Mutating a nanobody against a bacterial metal-dependent hydrolase

The target is a bacterial metal-dependent hydrolase, possibly a single domain of it. The site is a patch of helices and adjoining loops, and the binder is a 121-residue nanobody.

Target sequence: MTAWRDKDEFKARVLEWADKLGVKAHSLSVRPMRRKWASCSTAGNLSFNSELLDLNRELGDYVIVHELLHFHAPNHGKLWKSLMRAHLGDYEVQADRLPVLGESTTPGQPPPKKHPNRSAS

Starting nanobody: DVQLVESGGGLVQAGGSLRLSCAASGFTFSDYVMYWGRQAPGKGREWVSFINNKGSYTAYASSVKGRFTISRDNAKNTLYLQMNNLKPEDTALYYCAKLPNRQLAGDEASWGQGTQVTVSS

The predicted pose of the binder on its target:
């Protein structure tokens, strides 16, 4: 899979997933973020880290679905995990490949595992 | 009060078919994402199939894909699961569930008591 063309392509994919998952976001932005891949306020304001545009599409989809499913399941419990598997299959492969923000990714060094929301903060 | 009442279970031979129904009341059915889950004896709950609020997007666990079809009739407030080519491994208590809308205060997941499906060899 190739990387994302631009912010508009990424936003269109977010809206496609939101429609599939029955989620209605109040707003959607793609912007620089220091310690997170994505965030969502309780009012439904979605933000995605613009660095996602440099990652492959599977990682983008993982982060998108991860964040959108919190509209239905606020924690990473059994329900959330089941829904992730339903929509993405073996999503843990993508979770394992997601870089840790704020650290240089050295070739040949595996990145630490992180969830795309505020689990590190 | 949210109520979800499953029906259509029973004893069936392997290779057979059943159609499950889930009658919903106490909420605006057409606003909610729904799913089917199941619980085999001595096992935890597992997700089976998902359908969005419009019925325009569905997803299936790999073990049932191609054999089971989820659908909904929003005019009748009813969720369905058509199960074809049943296998003994499909033996379980089948339940439908309403996913919460986390943007609404106090909205919680709800599920029914289930209907038993037993598939004999």
């Amino acid at each position: 899979m190739t990387a994302w063309r631009d912010k508009d392509e990424f936003k269109a994919r977010v809206l496609e997933w939101a429609d599939k998952l029955g989620v209605k976001a109040h707003s959607l932005s793609v912007r620089p973020m220091r310690r997170k891949w994505a965030s969502c306020s309780t009012a439904g304001n979605l933000s995605f880290n613009s660095e996602l545009l440099d990652l492959n599409r599977e990682l983008g989809d993982y982060v998108i679905v991860h964040e959108l499913l919190h509209f239905h399941a606020p924690n990473h419990g059994k329900l959330w995990k089941s829904l992730m598997r339903a929509h993405l299959g073996d999503y843990e492969v993508q979770a394992d490949r997601l870089p840790v923000l704020g650290e240089s990714t050295t070739p040949g060094q595996p990145p630490p595992k992180k969830h795309p929301n505020r689990s590190a903060s | 009060d949210v109520q979800l009442v499953e029906s259509g279970g029973g004893l069936v031979q392997a290779g057979g078919s059943l159609r499950l129904s889930c009658a919903a009341s106490g909420f605006t059915f057409s606003d909610y994402v729904m799913y089917w889950g199941r619980q085999a004896p001595g096992k935890g709950r597992e997700w089976v199939s998902f359908i969005n609020n419009k019925g325009s997007y569905t997803a299936y666990a790999s073990s049932v894909k191609g054999r089971f079809t989820i659908s909904r009739d929003n005019a009748k407030n009813t969720l369905y699961l058509q199960m074809n080519n049943l296998k003994p491994e499909d033996t379980a208590l089948y339940y439908c569930a309403k996913l919460p809308n986390r943007q609404l205060a106090g909205d919680e997941a709800s599920w029914g008591q289930g209907t038993q499906v037993t598939v004999s060899s």

Every structure and every effect on binding described here is computed, with nothing measured. Numbering runs sequentially along each chain and follows no antibody scheme.

In the starting model, the nanobody's CDR2 sets Phe50 against target Leu21 and His87, and Tyr57 against target Lys20 and His87. Its Asn52 hydrogen-bonds to the target backbone at Asp19 and Lys20, and its Lys54 forms a salt bridge with that aspartate. Framework Trp47 covers target Ser82, Leu83 and Ala86. In CDR1, Val33 meets target Gly22 and His72, and Tyr35 meets target Leu79. CDR3 lies over target Phe71, His72 and Pro74.

The first mutant is Tyr57→His, in CDR2, and its predicted interaction with the target benefits. Like the tyrosine, the histidine rests on target Lys20 and His87 and hydrogen-bonds to the latter. The gains are nearby, where binder Phe50 reaches target Leu83 and binder Ala59 meets target His87. Perhaps the smaller ring lets this face settle closer. This becomes the working design.

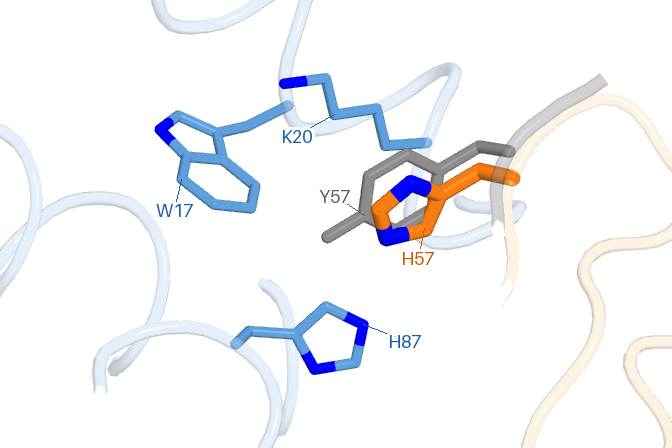
Tyr57→His beside target Trp17, Lys20 and His87, with the old side chain in gray, the new one in orange and target residues in blue. The close-ups each come from a single predicted structure, whose polar contacts are dashed; the discussion ignores those that don't recur across predictions.

Taken alone, His57→Glu is expected to bind far less tightly than the working design. The model cannot place this mutant reliably, so there are no new contacts to read. A carboxylate might seem a good partner for target Lys20, but the position probably needs a ring against target His87. His57 stays.

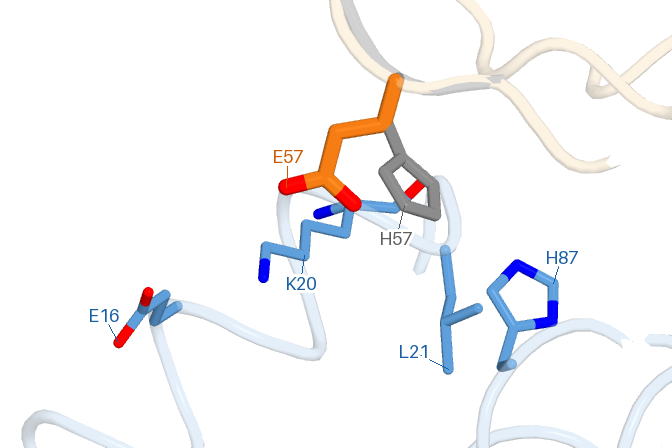
His57→Glu laid onto the earlier pose, near target Glu16, Lys20, Leu21 and His87.

Predicted affinity for Arg102→Gly, in CDR3, stays about the same. Glycine gives up the arginine's packing against target Phe71 and Pro74 but keeps the main-chain hydrogen bond to Phe71, which suggests that the long side chain adds little overall. The mutation is not carried forward.

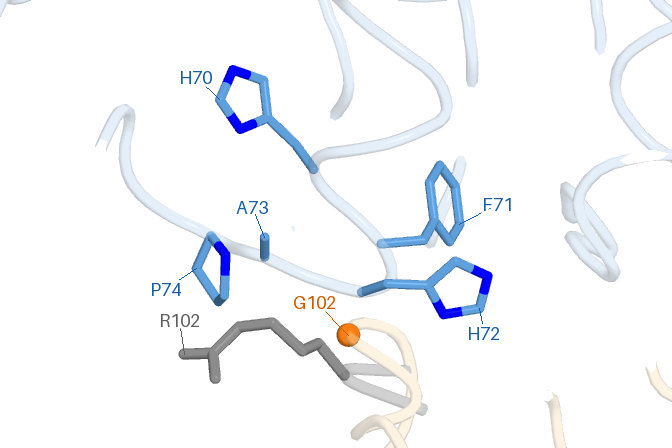
Arg102→Gly beside the target stretch from His70 to Pro74.

For Val33→His/Phe50→Lys/Arg102→Val, modelled affinity appears far lower than that of the working design. No dependable binding mode emerges, and the set is dropped. Lysine would put a charge where binder Phe50 sits among target Leu21, Leu83 and His87. That is a plausible cost, though it cannot be separated from the changes facing target His72 and Phe71.

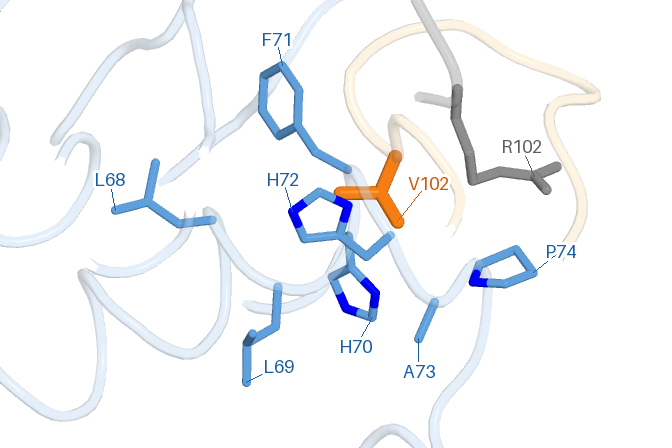
Arg102→Val laid onto the earlier pose, along target Leu68 to Pro74.

Under Asn53→Gln/Pro100→Ser/Gln103→His, computed affinity moves upward. In CDR2, Asn53 only grazes target Gly22, whereas glutamine, a methylene longer, lies against it and hydrogen-bonds to its backbone. In CDR3, Ser100 keeps the proline's main-chain hydrogen bond to target His72. His103 retains the glutamine's contacts with target Gly44 and Phe71, adds Cys40 and Thr42, and hydrogen-bonds to the target backbone at Ser41 and Thr42. No single mutation can take the credit, and all three enter the working design.

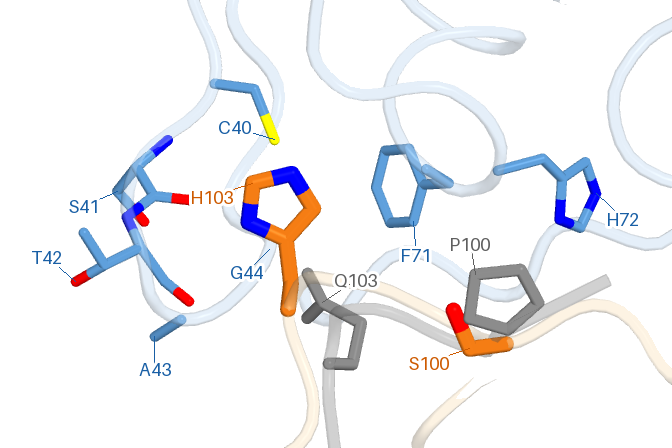
Gln103→His and Pro100→Ser with target Cys40 to Gly44, Phe71 and His72.

The model says that the reversion His57→Tyr weakens the interface. Tyrosine makes the same contacts with target Lys20 and His87, but binder Trp47 loses target Leu79 and binder Phe50 loses target Leu83. This fits the idea that the larger ring holds its neighbours off the helix. Histidine is kept.

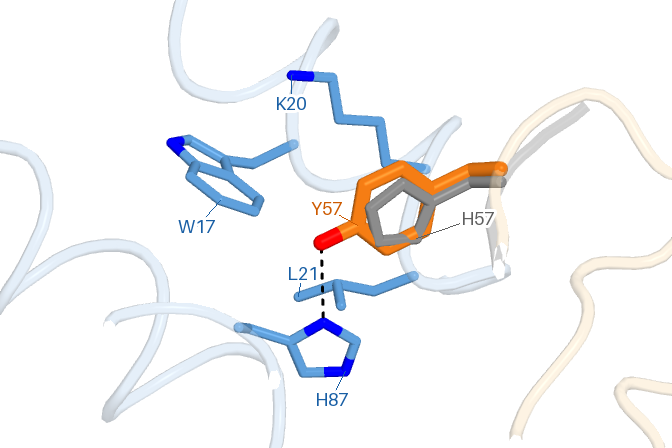
His57→Tyr among target Trp17, Lys20, Leu21 and His87.

With Phe50→Tyr/Asn52→Arg/Leu99→Asp, the predicted interaction suffers badly. The mutant has no trustworthy placement and is set aside. It adds a hydroxyl beside target Leu21 and Leu83, replaces a compact amide bonded to the target backbone with a long cation, and puts a charge where leucine leans on target His72. Any of these could be responsible.

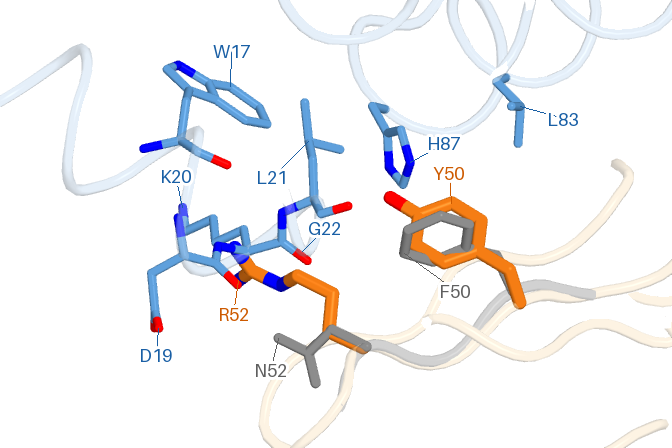
Phe50→Tyr and Asn52→Arg laid onto the earlier pose, near target Asp19 to Gly22, Leu83 and His87.

Tried alone on the present working design, Arg102→Gly is predicted to bind more tightly. This time residue 102 leaves target Phe71 and Pro74 and makes a main-chain hydrogen bond with the backbone of target Lys24. Binder His103 also moves onto Lys24, losing its bond to target Thr42. Binder Ser100 now bonds to target His72 through its side chain, and binder Phe50 reaches the same histidine, although binder Asn52 no longer packs against target Lys20.

Glycine's backbone freedom probably permits a different path for CDR3. Since the same mutation was neutral earlier, its benefit seems to depend on one or more of the changes at 53, 100 and 103. Gly102 joins the working design.

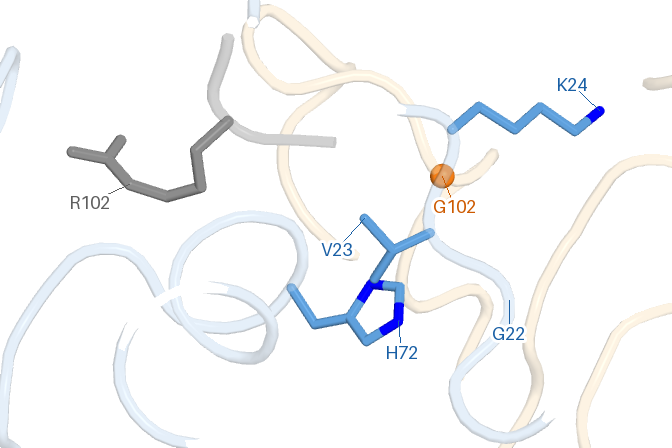
Arg102→Gly, with the old binder laid onto the new pose, near target Gly22, Val23, Lys24 and His72.

Compared with that working design, Gly102→Leu appears to have lower affinity in the model. Leucine returns the main-chain bond to target Phe71 and packs along target Phe71 to Pro74. In exchange, CDR3 leaves target Lys24, and target His72 loses binder Phe50 and the side-chain bond from binder Ser100. The added packing apparently does not repay those losses, so glycine stays.

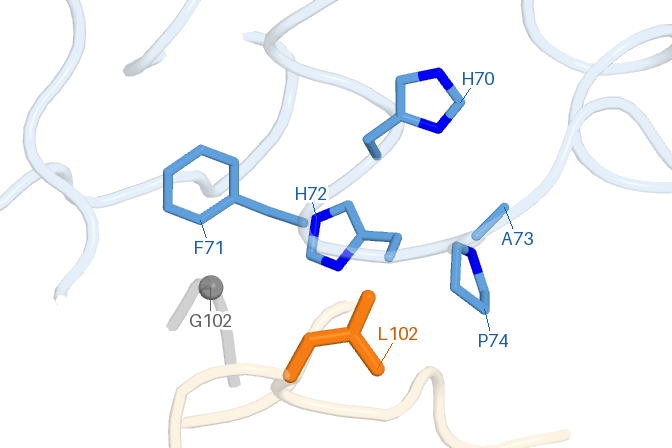
Gly102→Leu, with the old binder laid onto the new pose, beside target His70 to Pro74.

Under Gly102→Glu, predicted affinity moves downward. Glutamate finds no lasting partner, not even target Lys24. Binder His103 shifts from that lysine back to target Cys40 and Phe71, and the same contacts with target His72 disappear. A hydrophobic and an acidic side chain thus undo the same arrangement, which points to backbone shape as the issue. The mutant is discarded.

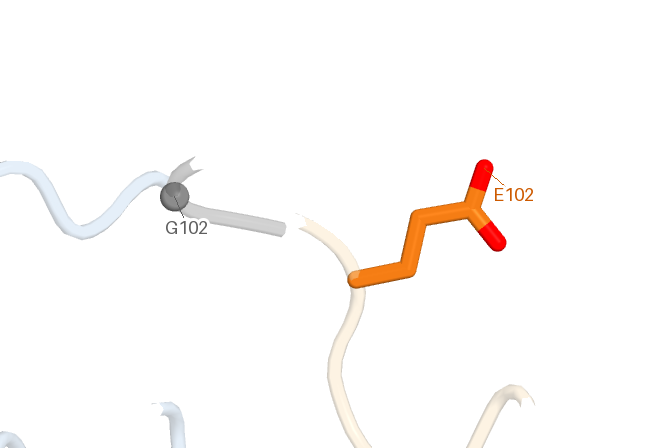
Gly102→Glu, with the old binder laid onto the new pose and no target residue close enough to draw.

According to the model, Leu104→Ile in CDR3 leaves the interface about as strong as before. Both isomers rest on target Gly44 and Phe71, with isoleucine touching target Ala43 in place of Thr42. The branching seems to matter little here, and Leu104 is retained.

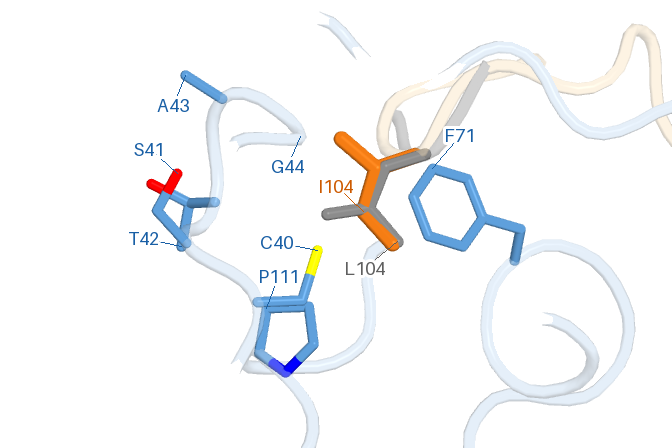
Leu104→Ile with target Cys40 to Gly44, Phe71 and Pro111.

The computed interaction between the target and Tyr35→Glu/Phe50→Gly/Asn52→Gln suffers greatly. The model settles on no convincing complex. The set removes aromatic rings that cover target Leu79, Leu21 and Leu83, and lengthens the amide that meets the target backbone at Asp19 and Lys20. Lost hydrophobic cover is a likely cause, though it is not isolated. None of these mutations is kept.

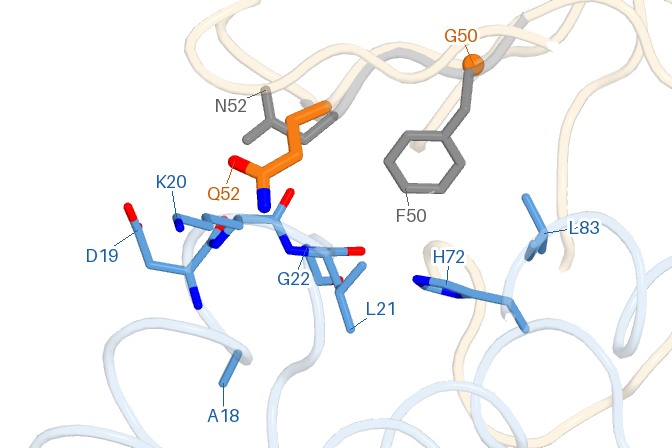
Asn52→Gln and Phe50→Gly laid onto the earlier pose, near target Ala18 to Gly22, His72 and Leu83.

On its own, Asn52→Pro is expected to bind far less tightly than the working design. Proline cannot donate the hydrogen bonds that asparagine makes to the backbone of target Asp19 and Lys20, and it merely brushes target Lys20 and Gly22. Binder His57 also loses its bond to target His87, so the rigid ring may distort CDR2 more widely. Asn52 stays.

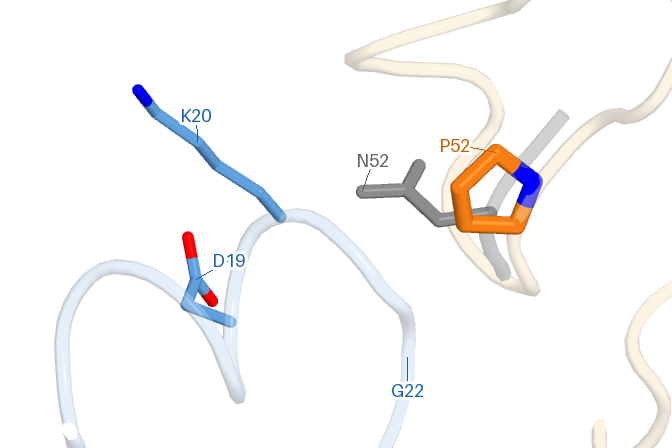
Asn52→Pro beside target Asp19, Lys20 and Gly22.

Predicted affinity for Val33→Leu/Phe50→Leu/Leu104→Tyr goes down sharply. The pose is too uncertain to yield contacts. These side chains remain largely hydrophobic, so shape presumably matters, whether at target His72, around target Leu21 and Leu83, or beside target Gly44 and Phe71. The working design is unchanged.

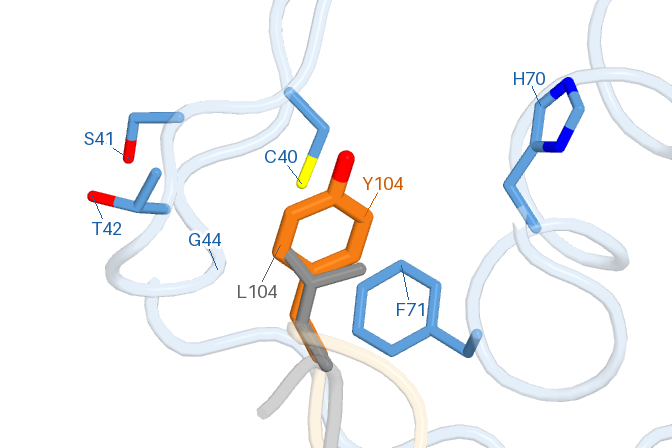
Leu104→Tyr with target Cys40, Ser41, Thr42, Gly44, His70 and Phe71.

With His57→Tyr, now made alongside Gly102, modelled affinity appears far lower than the working design's. Tyrosine again preserves the direct contacts with target Lys20 and His87. However, binder Ala59 comes off His87, and framework Arg45 loses its main-chain hydrogen bond to target Lys78. The cost again seems to fall on other residues, though these losses do not clearly explain its size. His57 remains.

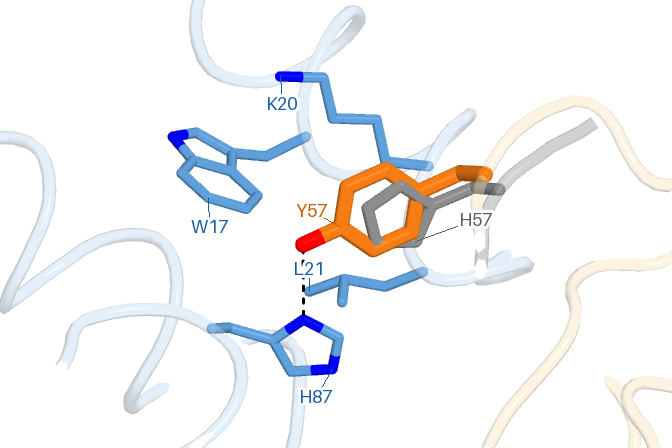
His57→Tyr next to target Trp17, Lys20, Leu21 and His87.

Under Asn101→Leu, in CDR3, computed affinity falls. Neither side chain makes more than glancing contact with the target. Yet binder Gly102 loses its bond to target Lys24, binder Phe50 leaves target His72, and binder Ser100 goes back to bonding that histidine through its main chain. Asparagine may help hold the loop's shape, and it is kept.

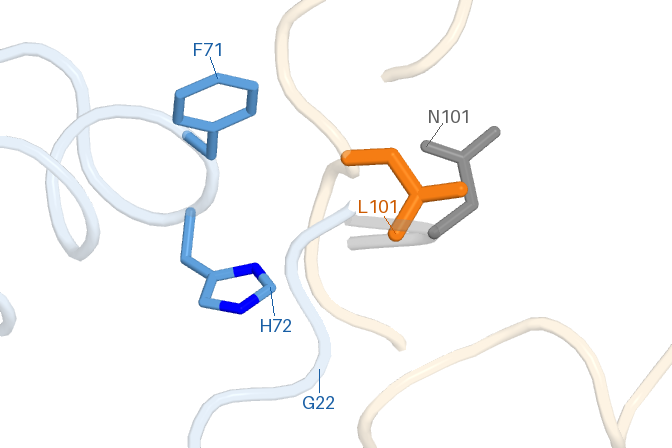
Asn101→Leu, with the old binder laid onto the new pose, near target Gly22, Phe71 and His72.

The model says that the reversion His103→Gln leaves the interface essentially intact. Either side chain lies against target Lys24. The imidazole therefore looks dispensable in this loop arrangement, whatever it contributed on arrival. His103 stays in place.

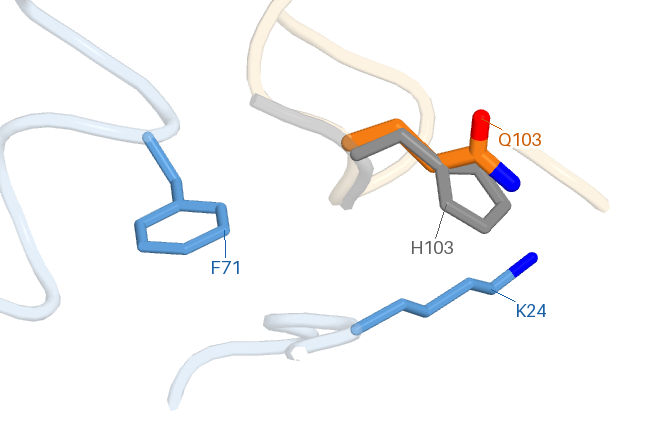
His103→Gln beside target Lys24 and Phe71.

With Gly102→Pro, the predicted interaction suffers severely. Proline rests on target Phe71, as binder His103 now does, and the backbone bond to target Lys24 is gone. Binder Phe50 and Ser100 lose their packing and hydrogen bond, respectively, to target His72, and binder Arg45 loses its bond to target Lys78. With a constrained backbone and no amide hydrogen, proline probably cannot follow glycine's path. It is not adopted.

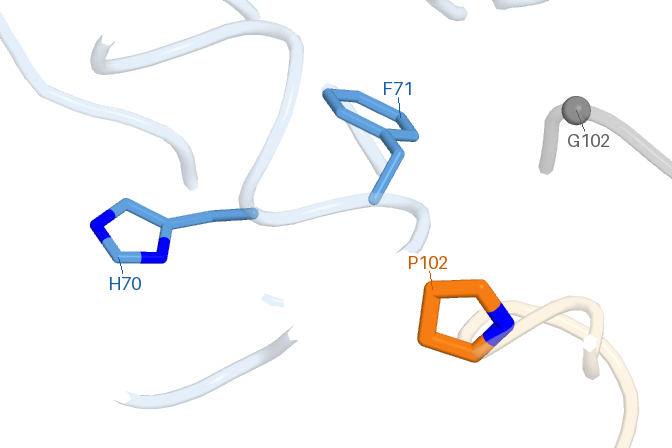
Gly102→Pro, with the old binder laid onto the new pose, beside target His70 and Phe71.

The best design overall carries Asn53→Gln/Tyr57→His/Pro100→Ser/Arg102→Gly/Gln103→His. It is predicted to bind far better than the starting nanobody, with moderate confidence in the modelled interface.

Final nanobody: DVQLVESGGGLVQAGGSLRLSCAASGFTFSDYVMYWGRQAPGKGREWVSFINQKGSHTAYASSVKGRFTISRDNAKNTLYLQMNNLKPEDTALYYCAKLSNGHLAGDEASWGQGTQVTVSS

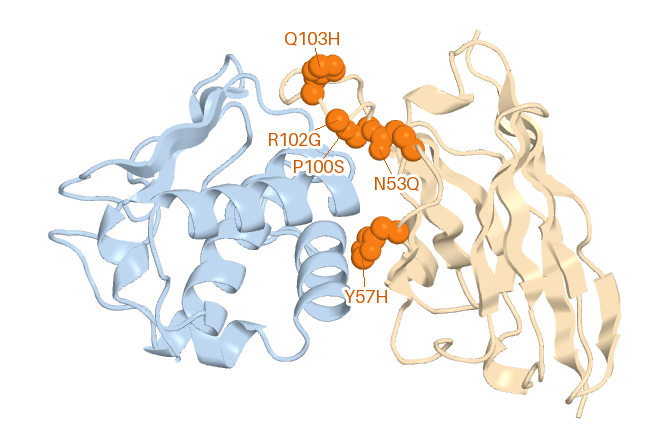
The final complex, with the target in pale blue, the binder in pale orange and side chains that differ from the start as orange spheres.

For this target, the predictions favor a binder with an aromatic core of Tyr35, Trp47 and Phe50 over target Leu21, Leu79, Leu83 and His87. Every mutant lacking Phe50 fares far worse, although each carries other mutations too. In CDR2, they favor histidine over tyrosine or glutamate at 57, and a small hydrogen-bonding amide at 52 against the backbone of target Asp19 and Lys20. Binder Gln53 and Lys54 add polar contacts with target Gly22 and Asp19, though neither is tested alone.

In CDR3, the predictions favor a loop that reaches target Lys24 while holding target His72, with Ser100, Asn101 and especially Gly102. Position 103 accepts histidine or glutamine, and 104 accepts leucine or isoleucine. They argue against proline at 52 or 102, leucine at 101, larger side chains at 102, and mutation sets that put charge into the aromatic core. At both 57 and 102, the favored residue is a smaller one that seems to let its neighbours fit the target better.